The site on this bacterial diguanylate cyclase posed a problem of mixed chemistry. Aromatic and aliphatic side chains from its strands and helices lay among acidic and basic ones, so a binder had to cover greasy surface while accommodating the charges around it.

Target sequence, possibly a single domain of the enzyme: MEQSRRSGIPMTLLALDLDWFKSINDSLGHQAGDAALRGVADILRARIRRSDRAFRIGGEEFLTFLYGADAERGRQIAEDLRNAVASKPLVPGRPITVSIGVAAYSGDQNWEQWLNRCDQNLYGAKAAGRNAVVG

Starting nanobody (VHH): QVQLVESGGGLVQAGGSLRLSCAASGSTYSFLLMGWYRQAPGKQRELVATIAIFGLTDYADSVKGRFTISRDNAKNTVYLQMNSLKPEDTAVYYCRHLLSRGGRRYDYWGQGTQVTVSS

The two are predicted to dock like this:
């Protein structure tokens, strides 16, 4: 990963958050919330390559690192992920969606600045009405 | 509640080495970012090194080539291998663990460990 940054190979972060996760738990119970989380994790694992990484970084948040993806490719992957989550019946009777922030590595002085841009885009997706990709 | 336990500081002669470690307890999730910061007397706290959950590292220019950060996600532990130590590395070293949960970020800081490099 450090070598990739030095060589100019494109890298993109996706920050994903399950929409209305508290509501899922409150209305359908924690087992349903856990099923939603597992379903999203499975979709992520099925769609990333060996060079990519996906991590659960909070109760309903995922961070995905895409090696070799520029901004346009990262947006395409993010939209594919959003659609896959929305279209699969992860919780019977309850549509599940995600909001996604996208940030290609570009001019950032360090990893934390890059993450902050990705997080700002995630908040933008939530503010735009959720079930959306920003970045 | 997350608590950070630091170890490995002390007194060393210039040219020597120390290995700092900082373990987090109380969380079942891997931390998004772990790192080391330092504060010398009369100076502001400064970044030394950070490591992301996916392994990408950042170093202060003053320590590049001499210090190596690493993490063990299973143990929620961050390490700093400090080689070729110089008197200007003398400082209190603080570990930082960053958790993102429910759309919020939670910073955890250690109490600090003294590193003193004698000439």
């Amino acid at each position: 990963m450090e070598q990739s940054r030095r060589s100019g190979i494109p890298m993109t972060l996706l920050a994903l958050d399950l929409d209305w996760f508290k509501s899922i738990n409150d209305s359908l119970g924690h087992q349903a919330g856990d099923a939603a989380l597992r379903g999203v994790a499975d979709i992520l694992r099925a769609r990333i390559r060996r060079s990519d990484r996906a991590f659960r970084i909070g109760g309903e948040e995922f961070l995905t690192f895409l090696y070799g993806a520029d901004a346009e490719r990262g947006r395409q992957i993010a939209e594919d992920l959003r659609n896959a989550v929305a279209s699969k019946p992860l919780v019977p009777g309850r549509p599940i969606t995600v909001s996604i922030g996208v940030a290609a590595y570009s001019g950032d002085q360090n990893w934390e600045q890059w993450l902050n841009r990705c997080d700002q885009n995630l908040y933008g997706a939530k503010a735009a009405g959720r079930n959306a990709v920003v970045g | 509640q997350v608590q950070l336990v630091e170890s490995g500081g002390g007194l060393v002669q210039a040219g020597g080495s120390l290995r700092l470690s900082c373990a987090a307890s109380g969380s079942t999730y891997s931390f998004l970012l772990m790192g080391w910061y330092r504060q010398a007397p009369g100076k502001q706290r400064e970044l030394v090194a950070t490591i992301a959950i996916f392994g990408l590292t950042d170093y202060a220019d003053s320590v590049k080539g001499r210090f190596t950060i690493s993490r063990d996600n299973a143990k929620n532990t961050v390490y700093l291998q400090m080689n070729s130590l110089k008197p200007e590395d003398t400082a209190v070293y603080y570990c930082r663990h960053l958790l993102s949960r429910g759309g919020r970020r939670y910073d955890y800081w250690g109490q600090g460990t003294q590193v003193t490099v004698s000439s």

Residues are numbered sequentially along each chain, not by an antibody scheme. No experiment stands behind these structures or binding outcomes; all are computed predictions. Each design was made from, and compared with, the baseline, meaning the best design up to that point. Mutations always refer to the binder.

## Design 1: position 105

In the presence of p.Arg105Phe, predicted binding was greatly diminished. Arg105, in CDR3, had formed a salt bridge with target Asp119, which a phenyl ring cannot do. The variant could not be placed reliably on the target, so losing that charge pair was only a plausible explanation. The starting design remained the baseline.

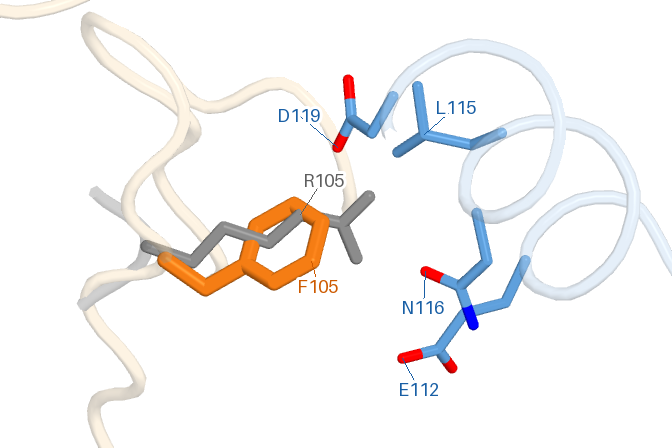
Close-up of p.Arg105Phe, laid onto the earlier pose near target Glu112, Leu115, Asn116 and Asp119, with the old side chain gray, the new one orange and target residues blue. Throughout, dashed lines are the polar contacts of just the one model drawn; a bond that most other predictions lack is treated as absent in the text.

## Design 2: positions 33 and 58

For p.Leu33Ile with p.Asp58Tyr, the computed binding outlook was negative. In CDR1, Ile33 kept leucine's contacts with target Trp111 and Glu112. In CDR2, Asp58 had paired with target Arg5, touched Asn110 and hydrogen-bonded to the Trp111 backbone, whereas Tyr58 only grazed Gln109 and Trp111. Binder Leu56 also lost contact with Arg5. Position 58 seemed the likelier cause, though the pair could not be separated. Neither mutation was kept.

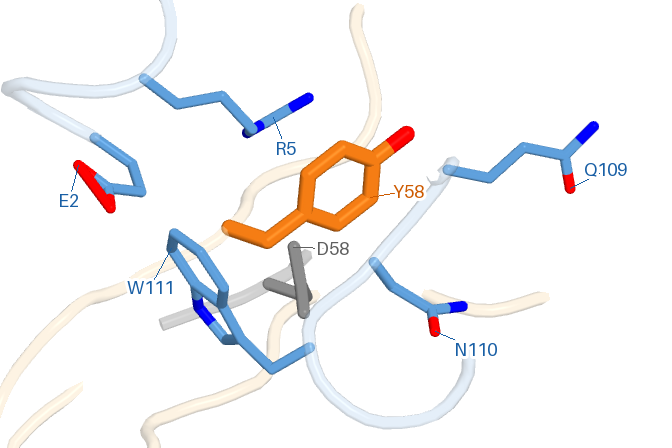
The p.Asp58Tyr mutation with target Glu2, Arg5, Gln109, Asn110 and Trp111.

## Design 3: positions 29 and 100

If p.Tyr29Glu and p.Ser100Phe were made together, binding was expected to be better. Position 29 in CDR1 stayed peripheral: tyrosine had brushed target Arg56, Gly58 and Gly59, and glutamate brushed only Gly58. In CDR3, Ser100 had touched target Ile57 and hydrogen-bonded to Glu61, while Phe100 lay against Asp119 on a helix.

Binder Leu56 traded target Arg5 for the nonpolar Met11 and Phe65, while binder Ala52 and Asp58 lost contact with Trp111 and Asn110, respectively. Greater burial of nonpolar surface may have helped, but neither mutation could be credited alone. Both entered the baseline.

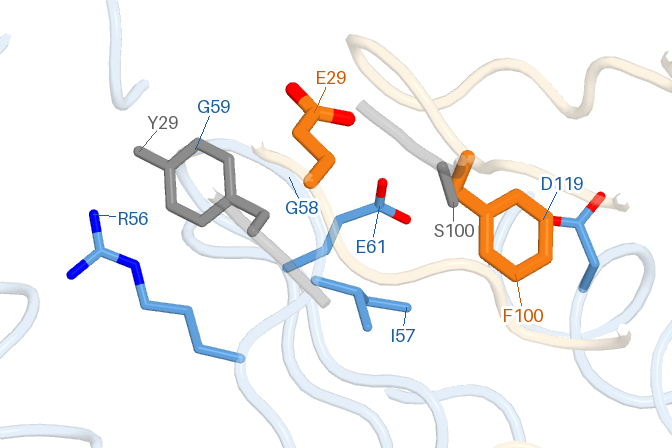
The p.Ser100Phe and p.Tyr29Glu mutations with target Arg56, Ile57, Gly58, Gly59, Glu61 and Asp119.

## Design 4: position 30

Taken alone, p.Ser30Ile amounted to a predicted downgrade. Ser30, in CDR1, had nestled against target Ile57, but the more hydrophobic isoleucine found no lasting contact. A new hydrogen bond from binder Asp58 to target Trp111 did not compensate. The branched side chain may have been too bulky for this close approach, and serine stayed.

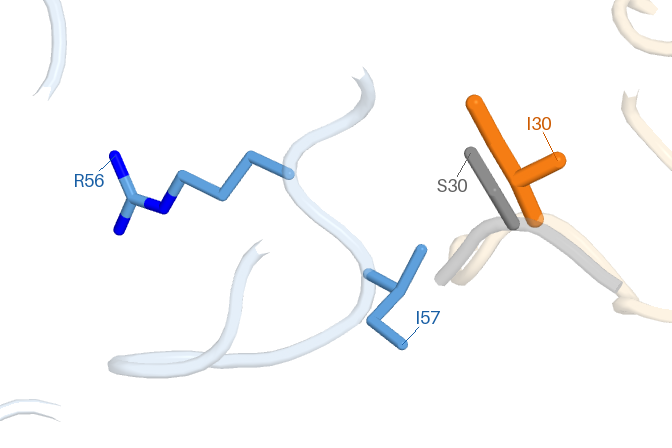
The p.Ser30Ile mutation beside target Arg56 and Ile57.

## Design 5: positions 32 and 33

With p.Leu32Ile and p.Leu33Thr present, modelled binding was diminished. Ile32 preserved the CDR1 contacts with target Ile57 and Leu115. Leu33 had reached target Glu112 and Leu115, whereas the shorter, more polar Thr33 met only Trp111. Poorer coverage of that helix was a possible cause, even though binder residues 52, 56 and 58 gained contacts with target Trp111, Trp114 and Asn110, respectively. Both leucines were retained.

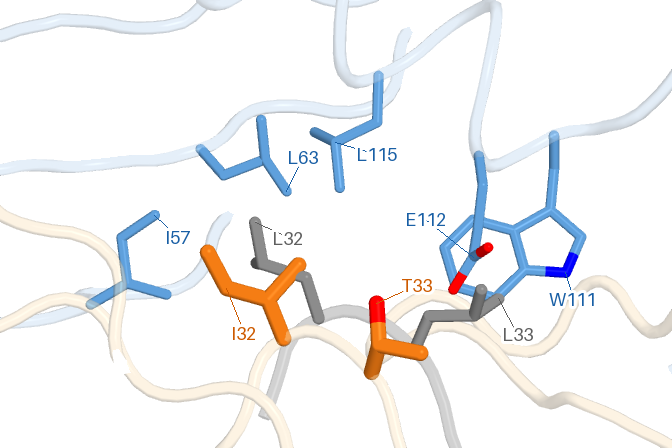
The p.Leu32Ile and p.Leu33Thr mutations among target Ile57, Leu63, Trp111, Glu112 and Leu115.

## Design 6: positions 53 and 56

The predicted outlook for p.Ile53Phe with p.Leu56Ser was strongly negative. In CDR2, Ile53 had rested on target Phe55, and Leu56 on Met11, Phe65 and Trp111. No dependable binding arrangement emerged for the variant. Phenylalanine might have crowded the surface, serine might have left greasy residues uncovered, or both. The baseline stood.

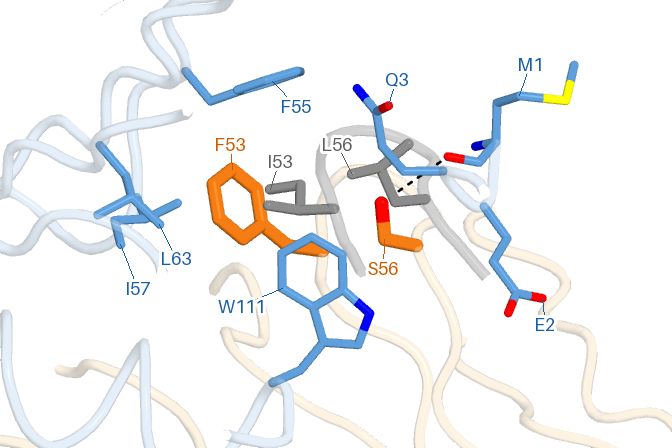
The p.Leu56Ser and p.Ile53Phe mutations with target residues including Met1, Phe55, Ile57, Leu63 and Trp111.

## Design 7: position 58

When p.Asp58Tyr was made by itself, binding was expected to be poorer. Tyr58 settled against target Arg5 and Asn110, but the salt bridge with Arg5 was gone. This isolated change suggested that the arginine was better served by a carboxylate than by an aromatic ring, and it could account for design 2 as well. Aspartate stayed.

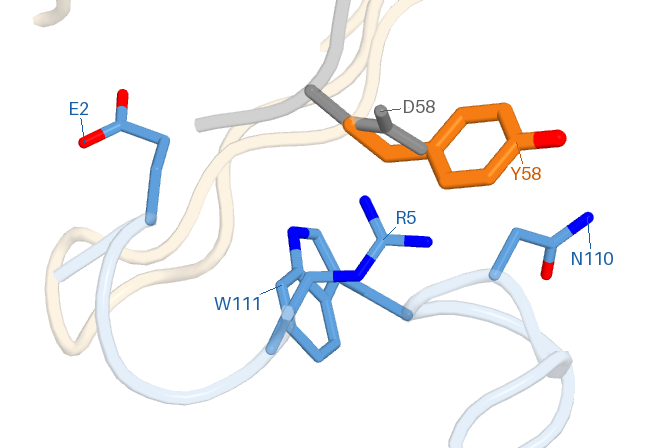
The p.Asp58Tyr mutation near target Glu2, Arg5, Asn110 and Trp111.

## Design 8: positions 29 and 54

Together, p.Glu29Leu and p.Phe54Tyr counted as a large downgrade in predicted binding. Leu29, like glutamate, merely skimmed target Gly58. Phe54, in CDR2, had sat among target Leu13, Phe55, Phe65, Trp114 and Leu115. Tyr54 kept only Phe65 of these and turned toward Met1 and Arg53, while binder Leu56 lost Met11 and Phe65. A hydroxyl is costly to bury without a partner, which may have driven the ring from its pocket, although the mutation was not tested alone. Both were dropped.

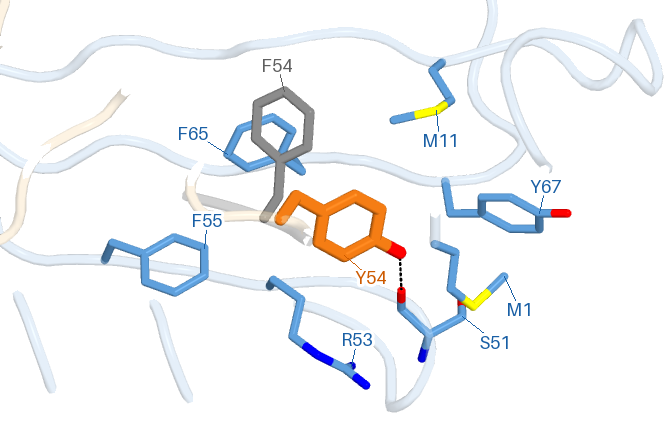
The p.Phe54Tyr mutation with target residues including Met1, Met11, Arg53, Phe55 and Phe65.

## Design 9: position 102

In the presence of p.Gly102Asp, computed binding was enhanced. Gly102, in CDR3, had made no persistent contact, whereas aspartate formed a salt bridge with target Lys126. It also came close to the like-charged target Asp17, but the attraction apparently outweighed that repulsion. Asp102 joined the baseline.

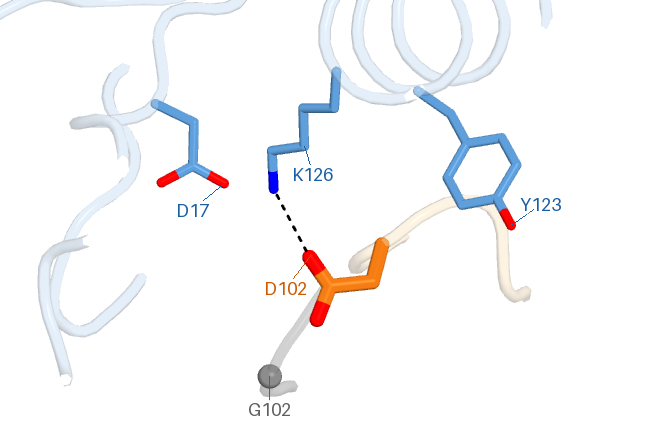
The p.Gly102Asp mutation near target Asp17, Tyr123 and Lys126, with the old binder laid onto the new pose.

## Design 10: positions 30 and 52

For p.Ser30Ile with p.Ala52Pro, the modelled binding outlook was negative. Ile30 replaced serine's close contact with target Ile57 by glancing ones with Arg56 and Ile57. In CDR2, Pro52 reached target Trp111, which alanine had not been holding.

Binder Phe54 left target Trp114, touched Trp111 and Arg53, and hydrogen-bonded to the latter through its backbone. Binder Leu33 and Leu56 lost Leu115 and Met11, respectively. Since Ile30 had already fared poorly alone, proline's own effect remained open. Neither was carried forward.

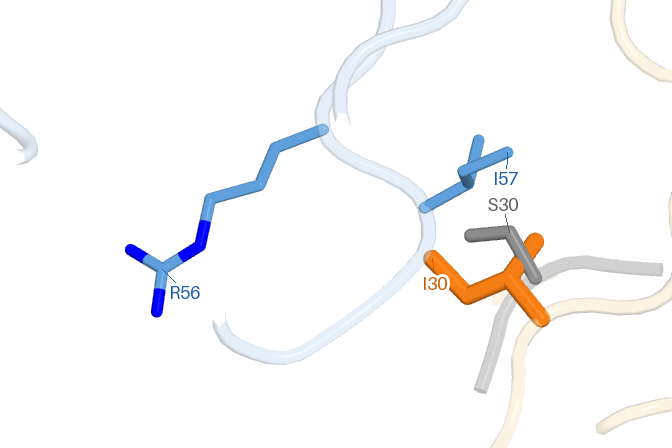
The p.Ser30Ile mutation next to target Arg56 and Ile57.

## Design 11: positions 100 and 102

If p.Phe100Leu and p.Asp102Asn were combined, binding was predicted to be much poorer. Phe100 had by now spanned target Leu115, Asn116 and Asp119, and the smaller leucine fell short of Asp119. Neutral Asn102 gave up the Lys126 salt bridge and only brushed that residue, Asp17, Glu61 and Asp119. Binder Ser30 and Leu32 also lost target Ile57 and Leu115, respectively, though Asp58 gained Trp111. Removing the repulsion from Asp17 seemed little compensation for the combined loss of ring and charge. The baseline was unchanged.

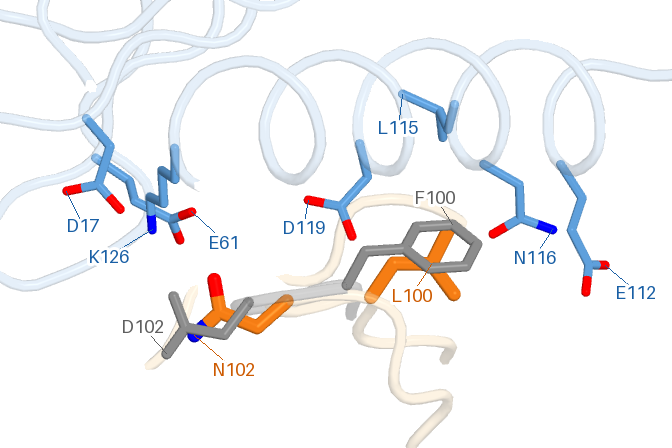
The p.Phe100Leu and p.Asp102Asn mutations with target residues including Asp17, Leu115, Asn116, Asp119 and Lys126.

## Design 12: positions 53 and 58

The pairing of p.Ile53Leu and p.Asp58Tyr was a severe predicted downgrade. Ile53 had contacted target Phe55, and Asp58 had bridged to Arg5 despite the nearby negative Glu2. The variant's position on the target was too uncertain to read contacts from. Tyr58 alone had cost less on an earlier baseline, hinting that isoleucine's shape mattered too. Both mutations were discarded.

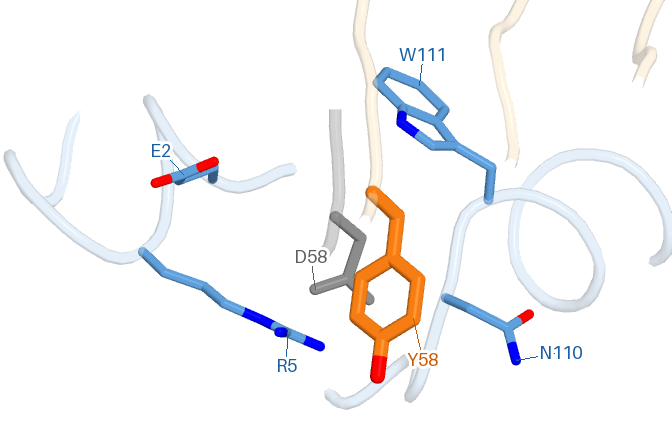
The p.Asp58Tyr mutation alongside target Glu2, Arg5, Asn110 and Trp111.

## Design 13: positions 54 and 100

With p.Phe54Ile and p.Phe100Tyr, predicted binding was diminished. Ile54 kept target Phe55 and Phe65 and added Met1 and Trp111, but lost Leu13, Leu63 and Trp114. Tyr100 hydrogen-bonded to target Asp119 and exchanged Leu115 and Asn116 for Ile57 and Glu61.

The whole binder shifted: its residues 32, 52 and 53 gained contacts with target Trp111, while Ser30, Leu33 and Leu56 lost Ile57, Leu115 and Met11, respectively. Isoleucine may have underfilled the pocket, but the movement obscured each mutation's share. Both phenylalanines stayed.

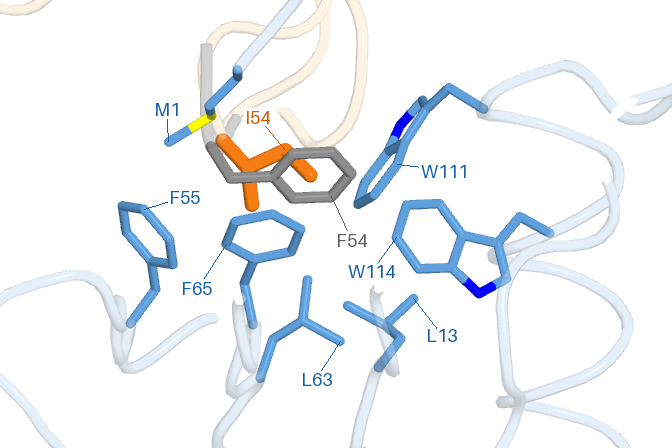
The p.Phe54Ile mutation among target Met1, Leu13, Phe55, Leu63, Phe65, Trp111 and Trp114.

## Design 14: positions 98 and 104

The computed outlook for p.Leu98Ile with p.Arg104His was about neutral. In CDR3, isoleucine lay against target Glu112 as leucine had, and histidine, like arginine, hardly met Asp119. Binder Ser30 gained a backbone-to-backbone hydrogen bond with target Ile57, while Leu33 lost Leu115. Both positions seemed to tolerate these changes, but without a gain the baseline stood.

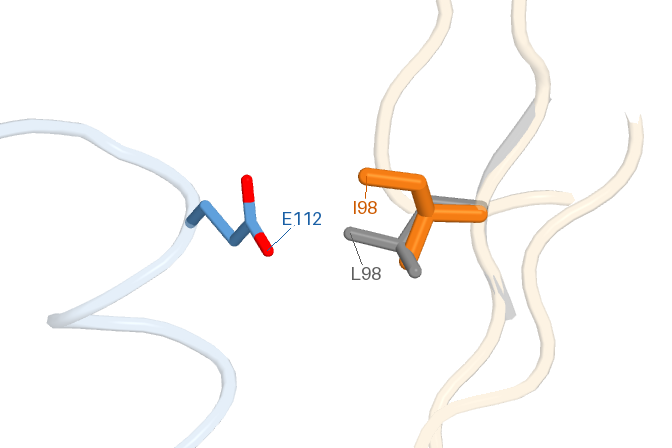
The p.Leu98Ile mutation beside target Glu112.

## Design 15: positions 29 and 52

When p.Glu29Tyr and p.Ala52Pro were made together, binding was expected to be better. Glu29 had only skimmed target Ile57, whereas the restored tyrosine now lay against Ile57 and Gly58. Pro52 again reached target Trp111 where alanine had made no lasting contact.

Binder Ser30 gained a backbone-to-backbone hydrogen bond with Ile57, Phe54 touched Trp111, and the backbone hydrogen bond to Trp111 passed from binder Thr57 to Leu56. Binder Leu33 and Phe54 lost target Leu115 and Leu63, respectively. Proline may have steadied CDR2 while tyrosine covered more surface, but neither was isolated. Both were kept.

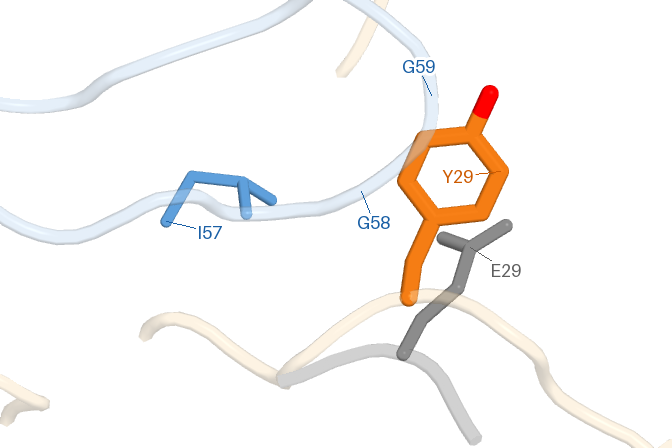
The p.Glu29Tyr mutation with target Ile57, Gly58 and Gly59.

## The resulting binder

Design 15 was the best overall, with a confidently modelled interface and far better predicted binding than the start. Because position 29 had returned to tyrosine, its net mutations were p.Ala52Pro, p.Ser100Phe and p.Gly102Asp.

Final sequence: QVQLVESGGGLVQAGGSLRLSCAASGSTYSFLLMGWYRQAPGKQRELVATIPIFGLTDYADSVKGRFTISRDNAKNTVYLQMNSLKPEDTAVYYCRHLLFRDGRRYDYWGQGTQVTVSS

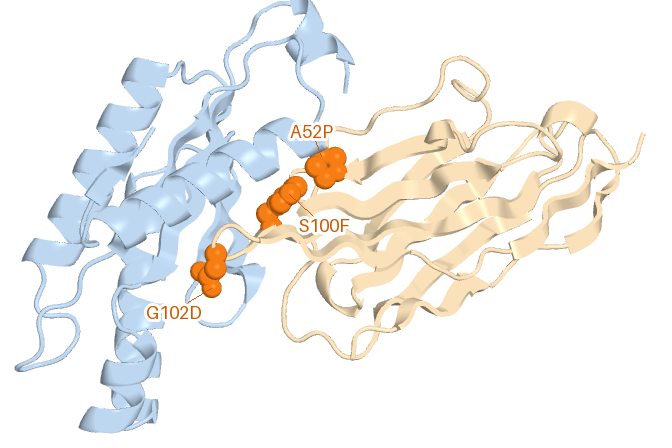
The final complex, with the target pale blue, the binder pale orange and side chains that differ from the start as orange spheres.

## What the target favored

The predictions favored a nonpolar CDR2 core, with binder Phe54 among target Leu13, Phe55, Phe65, Trp111 and Trp114, flanked by Pro52, Ile53 and Leu56. In CDR1 they favored a small Ser30 beside target Ile57, with Tyr29 and leucines at 32 and 33 covering nearby surface. In CDR3, aromatic Phe100 suited the helix from target Glu112 to Asp119.

Around that core they favored complementary charges: binder Asp58 for target Arg5, Asp102 for Lys126, and Arg105, which began at Asp119 and ended at Glu112. Further salt bridges, never probed by mutation, joined binder Lys64 to target Glu2, Arg96 to Glu112, and Arg101 to Glu60 and Glu61.

The clearest things to avoid, each predicted to weaken binding on its own, were aromatic replacements for the charges at 58 and 105 and isoleucine at 30. Paired mutations also cautioned against reshaping Ile53, replacing either phenylalanine, putting small polar residues at 33 or 56, and neutralizing Asp102.